# Notebook: nanobody edits against a Kosmotoga glutamine amidotransferase domain

The target is a glutamine amidotransferase type-2 domain-containing protein from Kosmotoga; the sequence used may be one domain of it. Enzymes of this family release ammonia from glutamine for use in synthesis.

Target sequence: MCRMLAVKSETLTDPGLYFLALKRMAEKGLRSPHGDGFGFAYSTGNEYGVFKSLKHIWDYAPPFMEINLGIFHARKASPGYALNLHHVHPFVSEICPKTWLFAHNGTIHGIKTEGIIDSQYFFKIILEELMNNSPESALLEAAKKIENERKFSSLTCILSDLENIWVMKYCAEDTDKLHTLFYMEQEDVKIISSEPIDRYVDGGNIKNLRELNNREVIKI

The site combines a helix carrying Leu17, Leu20, Lys23 and Arg24, strands carrying Phe38 and Phe51, and a loop running from Asp59 through Ala61, Pro62, Pro63 and Phe64. It is largely greasy, with charges at its edges.

The binder is a nanobody of 119 residues, numbered sequentially along the chain.

Starting binder sequence: QVQLVESGGGLVQAGGTLKLSCAASGSTISTYGLAWYRQAPGKQRELVASIVSRDYNDYADSVKGRFTISKDNAENTLYLRMNSLKPEDTAVYYCKAELWGRFPILEYWGQGTQVTVSS

Backbone model:
Amino acid sequence: MCRMLAVKSETLTDPGLYFLALKRMAEKGLRSPHGDGFGFAYSTGNEYGVFKSLKHIWDYAPPFMEINLGIFHARKASPGYALNLHHVHPFVSEICPKTWLFAHNGTIHGIKTEGIIDSQYFFKIILEELMNNSPESALLEAAKKIENERKFSSLTCILSDLENIWVMKYCAEDTDKLHTLFYMEQEDVKIISSEPIDRYVDGGNIKNLRELNNREVIKI
Amino acid sequence: QVQLVESGGGLVQAGGTLKLSCAASGSTISTYGLAWYRQAPGKQRELVASIVSRDYNDYADSVKGRFTISKDNAENTLYLRMNSLKPEDTAVYYCKAELWGRFPILEYWGQGTQVTVSS
Repeated sequence: MCRMLAVKSETLTDPGLYFLALKRMAEKGLRSPHGDGFGFAYSTGNEYGVFKSLKHIWDYAPPFMEINLGIFHARKASPGYALNLHHVHPFVSEICPKTWLFAHNGTIHGIKTEGIIDSQYFFKIILEELMNNSPESALLEAAKKIENERKFSSLTCILSDLENIWVMKYCAEDTDKLHTLFYMEQEDVKIISSEPIDRYVDGGNIKNLRELNNREVIKI
Repeated sequence: QVQLVESGGGLVQAGGTLKLSCAASGSTISTYGLAWYRQAPGKQRELVASIVSRDYNDYADSVKGRFTISKDNAENTLYLRMNSLKPEDTAVYYCKAELWGRFPILEYWGQGTQVTVSS
């Protein structure tokens, strides 16, 4: 069970406050600590970048930069797994002409493909569905395929093509509070987060706060 | 490359005040993520304070309300004002500059300045 956060803004924004919110969420939030690695992917419209670390998210000062889009993930690995930097979210795929970013919160059981984790398997299925479907349909079809074949706790995820963000809440149980997502707004910034950020930072007024429904896909 | 030199450490009695400076050269600090860390004897280096964004700073719980981080872009210097010092604040204090937006992230550390708080 991980913590994740995504932001999108039409104008360039500083991600520092949102990084701080995720840091505090991962260190002191629900089912904390989430200290088995952290990642940050971003886009400025002209460029994108991905940073990954196996250190705790709370070992880093917040980024100082300007972005249009960002996806953050603080990982809590299952006991007994070796930590590997390639298993830290977000994941990247460069399928011409698109670049895709992906982050997942949950566990998919029975994955036997050597060298990848369950979230990378999920991303692979989504990429296959994207060949013939809209992002919204690709997420739902990938989730249905996994649900039909495997047990899982959550397929809740964030997908981006560097311009847009699609978000899906997809929990095995409708009452799941560990793998849920919240939508909220702050000024012109649209925010998706595992927990409401106003519990962790005082950065101004939060508007339109709501929890996503199970099986819901939104585009932001 | 940025070079960082801390100053302003020393011996102070409990309840006292110190102001640490981190002078940067070779590059301007205006483009870096900036933070103060400390390492007490026998302990891991820990984040003390950071510049989060233009409007926000973050502090470790143990120093919140007593310490203030700030920067002066014109002087190319990062500061840590430490009030109401306690013996538990005794440590070597380090400044760090991080250049994000390029990978790998470039990290630069100062050599540190000793702060000793007597009881």

In the starting pose, binder Trp100 in CDR3 lay against target Phe38, Phe40, Phe51 and Pro63. In CDR2, Val52 and Tyr56 met the leucine helix, and Asp58 formed salt bridges with Lys23 and Arg24. Structures and binding changes alike were computed, by models that predict interfaces and score them; nothing was measured. Each trial edited the best design so far, called the reference.

## Trial 1: tryptophan in place of Ser50, tyrosine in place of Trp100

This pair of edits, in CDR2 and CDR3, came out far behind the reference in the prediction, so the reference stayed. Ser50 had packed on target Ala61, and Trp100 on Phe38, Phe40, Phe51 and Pro63. The new pose was too uncertain to compare contacts. Crowding by the much larger side chain at 50 may have contributed, but the trial could not separate the two edits.

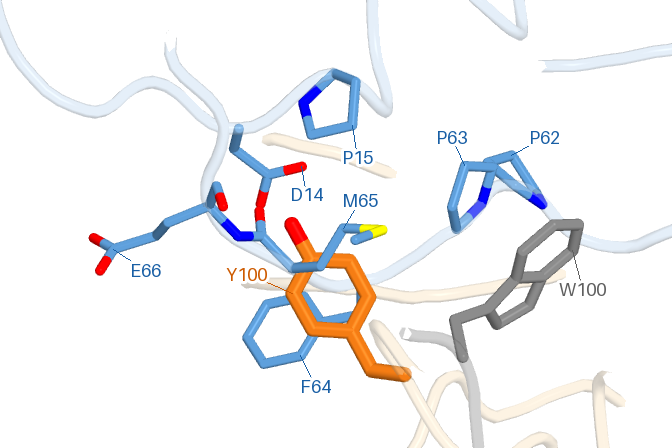
Tyrosine in place of Trp100, laid onto the earlier design's pose near target Pro62, Pro63 and Phe64; the old side chain is gray, the new one orange and the target's residues blue. The close-ups each come from a single predicted structure, whose polar contacts are dashed; the text goes by what most predictions agree on, which may be fewer bonds.

## Trial 2: asparagine in place of Thr31

This CDR1 edit left predicted binding about level, and the reference was kept. Both threonine and asparagine only grazed target Phe64. With two small polar side chains making the same slight contact, little change would be expected.

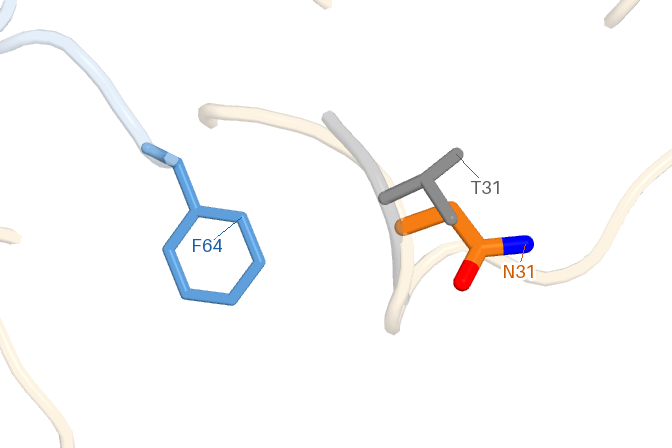
Asparagine in place of Thr31, with target Phe64.

## Trial 3: tyrosine in place of Ser50

Tyrosine at this CDR2 position made a poorer predicted binder, and the reference did not change. Serine had packed on target Ala61; the tyrosine pose was too uncertain to say what replaced that contact. The likeliest reason is size, since a large ring had to fit where a very small side chain had been.

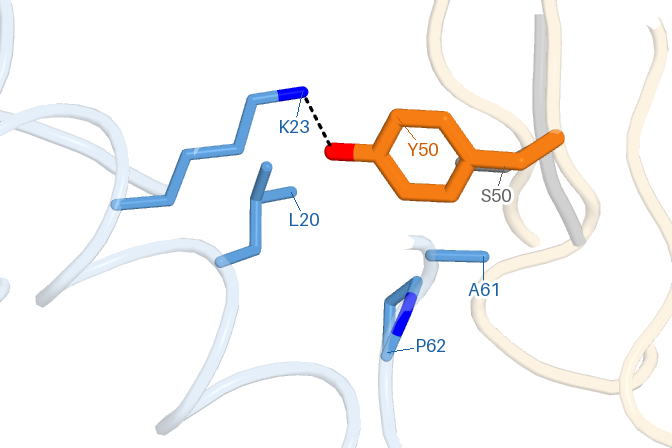
Tyrosine in place of Ser50, with target Leu20, Lys23, Ala61 and Pro62.

## Trial 4: glutamate in place of Pro104

This CDR3 edit was predicted to boost binding, and the glutamate was carried forward in the new reference. Pro104 had made no steady contact, and Glu104 merely brushed target Phe51. More changed around it: Arg102 now packed on Glu47 and paired backbone to backbone with Val50, while Trp100 gained Pro62 and lost Phe51. The benefit may therefore have come through the neighboring residues rather than from glutamate's own contact.

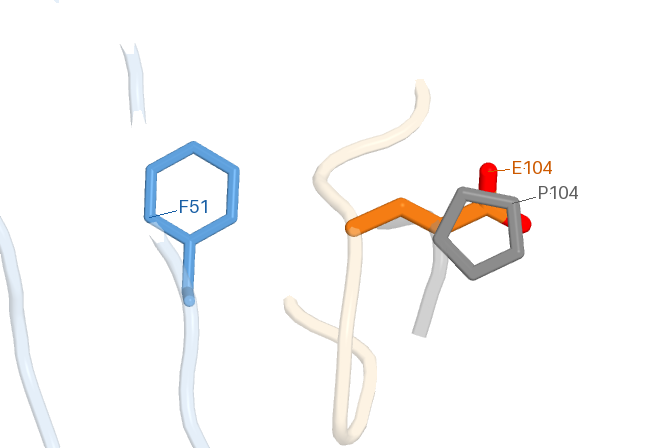
Glutamate in place of Pro104, with target Phe51.

## Trial 5: valine in place of Gly33

Valine at this CDR1 position came out behind in the prediction, and the reference stood. Glycine had only skimmed target Pro62 and Phe64, whereas valine packed on Ala61, Pro63 and Phe64. Glu107 also gained a hydrogen bond to Tyr60. Against that, Glu98 lost its packing on Tyr60, and Trp100 lost Pro62. The added bulk may have cost more in displaced neighbors than it earned directly.

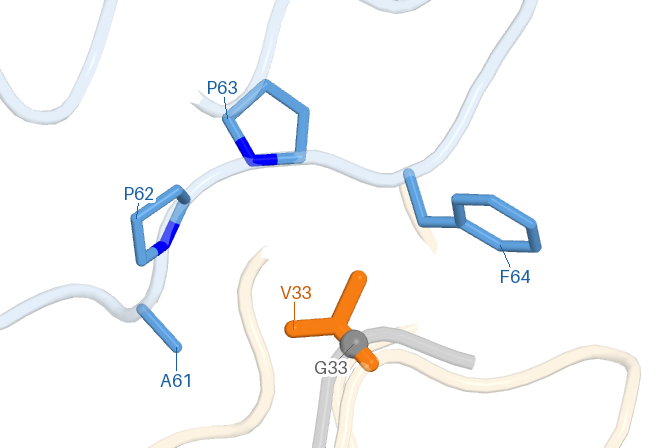
Valine in place of Gly33, with target Ala61, Pro62, Pro63 and Phe64.

## Trial 6: methionine in place of Trp100, valine in place of Arg102

This CDR3 pair was predicted to diminish binding severely, and neither edit was kept. Trp100 had packed on target Phe19, Phe38, Phe40, Pro62 and Pro63; methionine reached Phe40, Tyr42 and Phe51. Valine kept the backbone pairing with Val50 but lost Arg102's packing on Glu47 and its side chain's hydrogen bond to the backbone of Tyr48. Glu98 also lost its contacts with Tyr60 and Ala61. The loss of a broad aromatic ring and of a charged side chain both fit the result, in unknown shares.

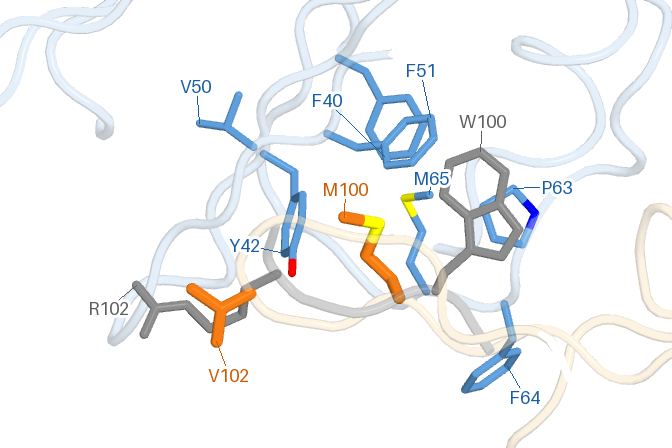
Methionine in place of Trp100 and valine in place of Arg102, with target Phe40, Tyr42, Val50, Phe51 and Pro63.

## Trial 7: threonine in place of Ser53

This CDR2 edit was predicted to bind about as well as the reference, which was retained. Serine had touched target Asp14 lightly; threonine touched Asp14, Gly16 and Leu17, still lightly. One extra methyl group seems to have added too little contact to matter.

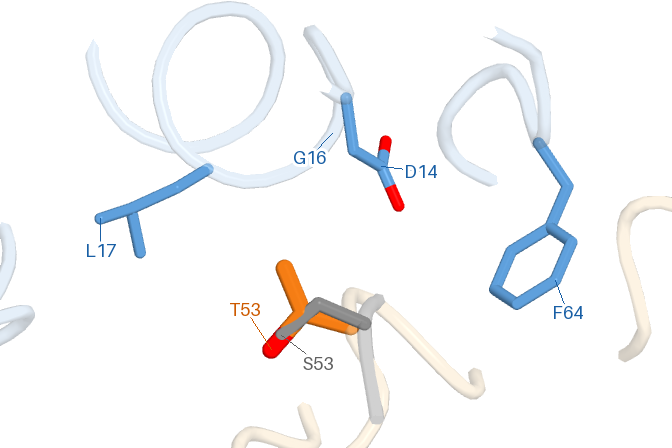
Threonine in place of Ser53, with target Asp14, Gly16, Leu17 and Phe64.

## Trial 8: valine in place of Leu34

Valine here, in CDR1, made no real difference to the prediction, and the reference remained. Leucine and valine alike only grazed target Ala61, though Trp100 picked up packing on Phe51. A modest trim to a greasy side chain with so little contact would plausibly be neutral.

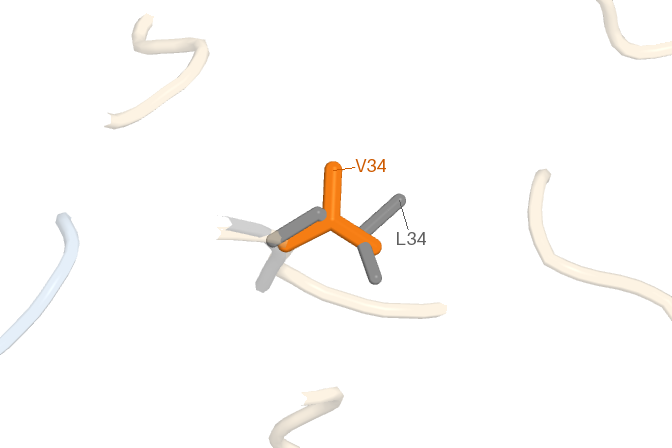
Valine in place of Leu34; no target residue is close enough to be drawn.

## Trial 9: isoleucine in place of Leu34

Isoleucine at the same position was also a predicted match for the reference, which again stayed. The faint touch on target Ala61 disappeared, and Trp100 lost its packing on Pro62. Isoleucine is as greasy as leucine and similar in size, which may be why the swap was tolerated.

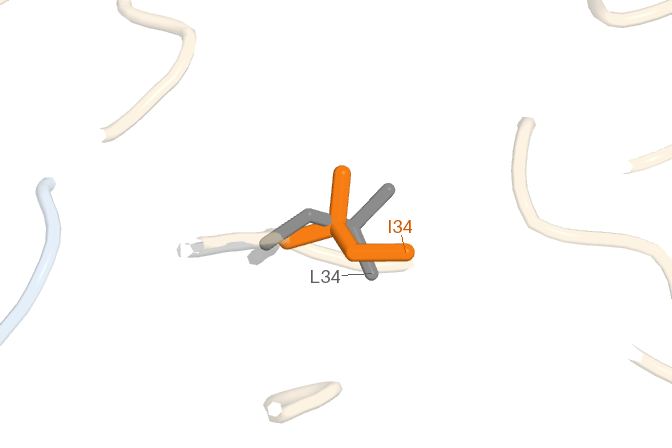
Isoleucine in place of Leu34; no target residue is close enough to be drawn.

## Trial 10: lysine in place of Arg102, phenylalanine in place of Glu104

Together these CDR3 edits gave a poorer predicted binder, and the reference held. Lysine packed on target Tyr48 and Gly49 and kept the backbone pairing with Val50, but lost Arg102's packing on Glu47 and its side chain's hydrogen bond to the backbone of Tyr48. Phenylalanine brushed Phe51 much as glutamate had. Arginine's lost contacts may account for part of the drop, though neither edit was tested alone.

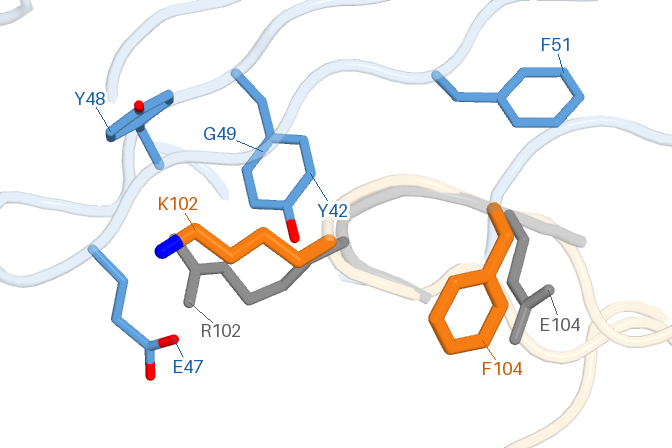
Lysine in place of Arg102 and phenylalanine in place of Glu104, with target Glu47, Tyr48, Gly49 and Phe51.

## Trial 11: aspartate in place of Tyr56

Aspartate at this CDR2 position came out far behind in the prediction, leaving the reference unchanged. Tyr56 had packed on target Leu17, Leu20 and Asp202 and hydrogen-bonded to Arg24; aspartate kept only a faint touch on Leu17. Ser50 regained packing on Ala61, evidently not enough to compensate. A short, charged side chain is probably a poor substitute for an aromatic ring beside leucines.

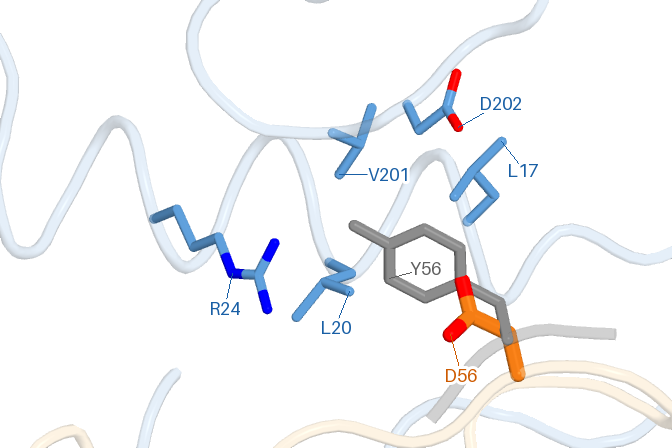
Aspartate in place of Tyr56, with target Leu17, Leu20, Arg24 and Asp202.

## Trial 12: methionine in place of Phe103

This CDR3 edit was predicted to weaken binding, and the reference was not replaced. Phe103 had packed on target Val50, while methionine only skimmed Val50 and Phe51. Losing the aromatic ring's firmer greasy contact is a reasonable explanation.

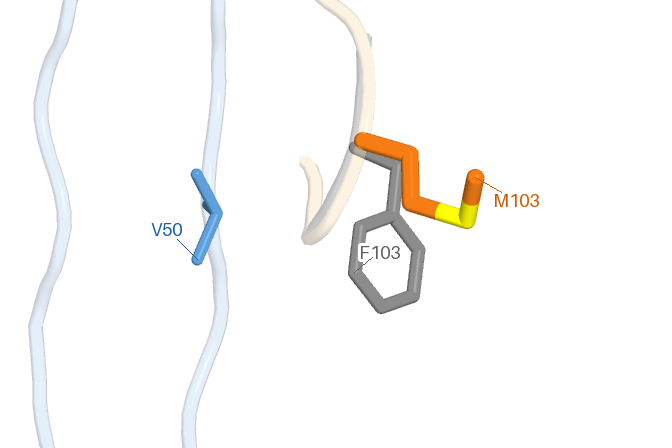
Methionine in place of Phe103, with target Val50.

## Trial 13: aspartate in place of Glu98

Aspartate at this CDR3 position was a better predicted binder and became part of the new reference. Its side chain kept the hydrogen bond to the backbone of target Ala61 and the packing there, but gave up Tyr60. Trp100 gained a hydrogen bond to the backbone of Ala61, and Glu107 packed on Tyr60. Tyr37 lost its hydrogen bond to the backbone of Asp59, and Val52 lost Pro62. The shorter acid may simply have fitted better while keeping its polar link.

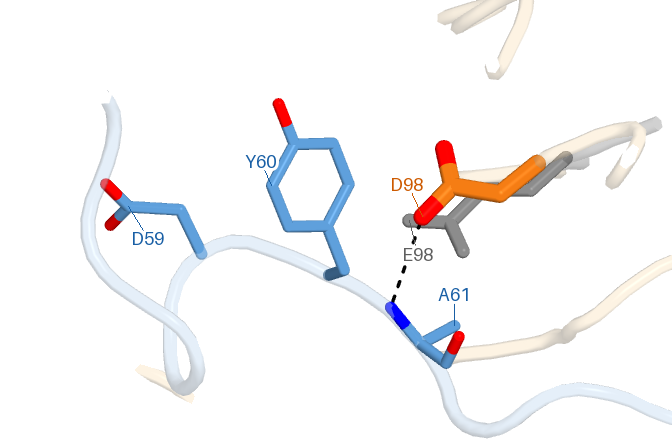
Aspartate in place of Glu98, with target Asp59, Tyr60 and Ala61.

## Trial 14: leucine in place of Asp98, phenylalanine in place of Ile105

These two CDR3 edits were predicted to diminish binding by a wide margin, and the reference stayed put. Leucine only grazed target Tyr60 and Ala61, without aspartate's hydrogen bond. Phenylalanine packed on Phe51 and Tyr60, just as isoleucine had. Elsewhere, Tyr56 lost its contacts with Asp202, and Lys96 its hydrogen bond to the backbone of Asp59. Leucine's inability to hydrogen-bond through its side chain is a likely factor, but the pair was not separated.

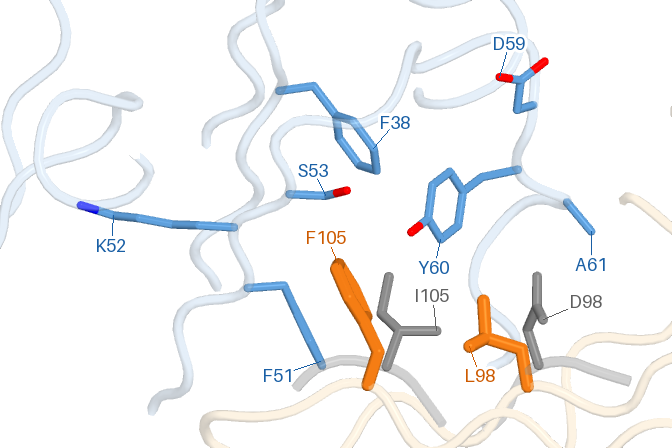
Phenylalanine in place of Ile105 and leucine in place of Asp98, with target Phe51, Tyr60 and Ala61.

## Trial 15: methionine in place of Trp100

Tested alone in CDR3, methionine came out behind the reference, which was kept. Tryptophan had packed on target Phe19, Phe38, Phe40, Phe51, Pro62, Pro63 and Met65 and hydrogen-bonded to the backbone of Ala61. Methionine packed on Phe19, Phe51, Tyr60 and Pro63, without that bond. Its side chain is neither aromatic nor able to donate a hydrogen bond, which may explain the loss.

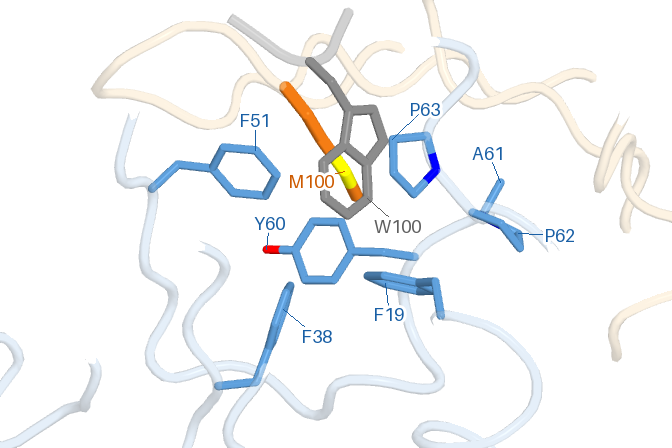
Methionine in place of Trp100, with target Phe19, Phe38, Phe51, Ala61 and Pro63.

## Trial 16: methionine in place of Tyr32, tyrosine in place of Trp100

This CDR1 and CDR3 pair came out ahead in the prediction, and both edits entered the new reference. Tyr32 had brushed target Phe64; Met32 brushed Pro62, Pro63 and Phe64. Tyr100 packed on fewer residues than tryptophan, Phe51, Pro62 and Pro63, but kept the hydrogen bond to the backbone of Ala61. Thr31 now paired backbone to backbone with Phe64, and Ile51 packed on it, while Asp58 lost its salt bridge with Lys23. Tyrosine's mix of ring and hydroxyl suits this spot, but the gain belongs to the pair.

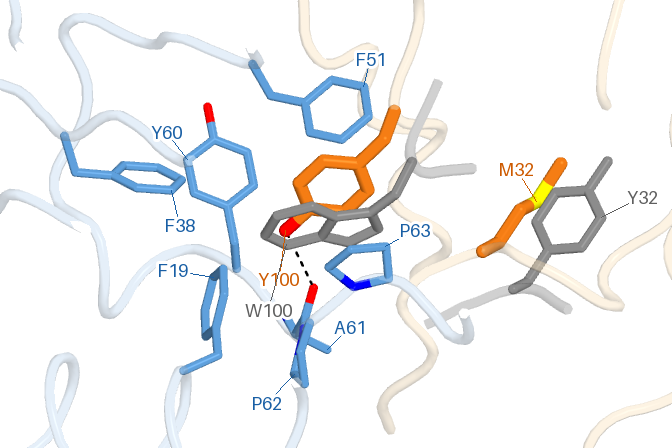
Tyrosine in place of Trp100 and methionine in place of Tyr32, with target Phe51, Ala61, Pro62 and Pro63.

## Trial 17: arginine in place of Ser50

Arginine at this CDR2 position was a far poorer predicted binder, and the reference was left as it stood. Serine had only grazed target Ala61. Arginine packed on Ala61 and Lys23 and hydrogen-bonded to the backbone of Tyr60, yet it brought its positive charge close to that of Lys23. Ser53 lost its packing on Asp14, and Asp58 its packing on Leu20. Charge repulsion probably outweighed the added contacts.

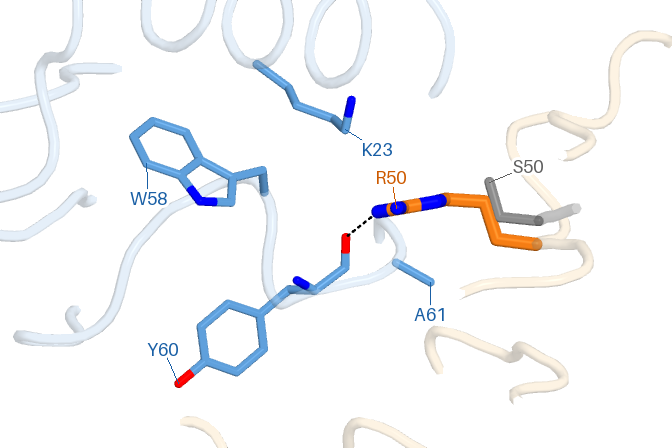
Arginine in place of Ser50, with target Lys23, Trp58, Tyr60 and Ala61.

## The best design

The best design was the reference set in trial 16, carrying Met32, Asp98, Tyr100 and Glu104. It was predicted to bind far better than the starting nanobody.

Final binder sequence: QVQLVESGGGLVQAGGTLKLSCAASGSTISTMGLAWYRQAPGKQRELVASIVSRDYNDYADSVKGRFTISKDNAENTLYLRMNSLKPEDTAVYYCKADLYGRFEILEYWGQGTQVTVSS

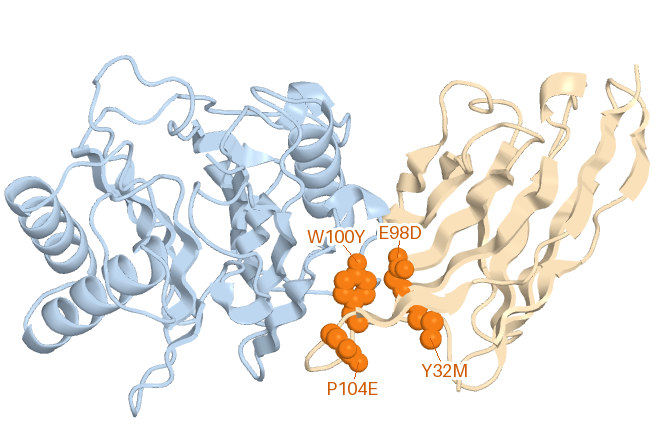
The whole final complex, with the target pale blue, the binder pale orange and the side chains that differ from the start shown as orange spheres.

## What this target wants from a binder

The predictions favor greasy and aromatic side chains over the target's hydrophobic patches. Tyr56 serves the leucine helix, and aspartate there was strongly disfavored. Phe103 was preferred to methionine beside Val50. At position 100, an aromatic ring that can also hydrogen-bond to the backbone of Ala61 looks best: methionine alone was poorer, while tyrosine did well alongside Met32 but badly alongside Trp50.

Position 98 favors a short acid that reaches the backbone of Ala61. Leucine there fared badly, though only in company with another edit. Arg102 appears worth keeping, with the same caution, since it was only ever changed as part of a pair. Glu104 improved on proline despite its slight contact.

Some contacts were never tested by an edit, so their value rests on the model's pose alone: Ile51 on Phe64, Val52 on Gly16 and Leu20, and the salt bridges from Asp58 to Arg24, Arg54 to Glu66 and Glu107 to Lys55.

The predictions advise against bulk at position 50, where tyrosine and arginine each did worse than serine, and against added positive charge near Lys23. Gly33 is also better left small than changed to valine. Positions 31, 34 and 53 tolerated the conservative swaps tried, so they offer less leverage.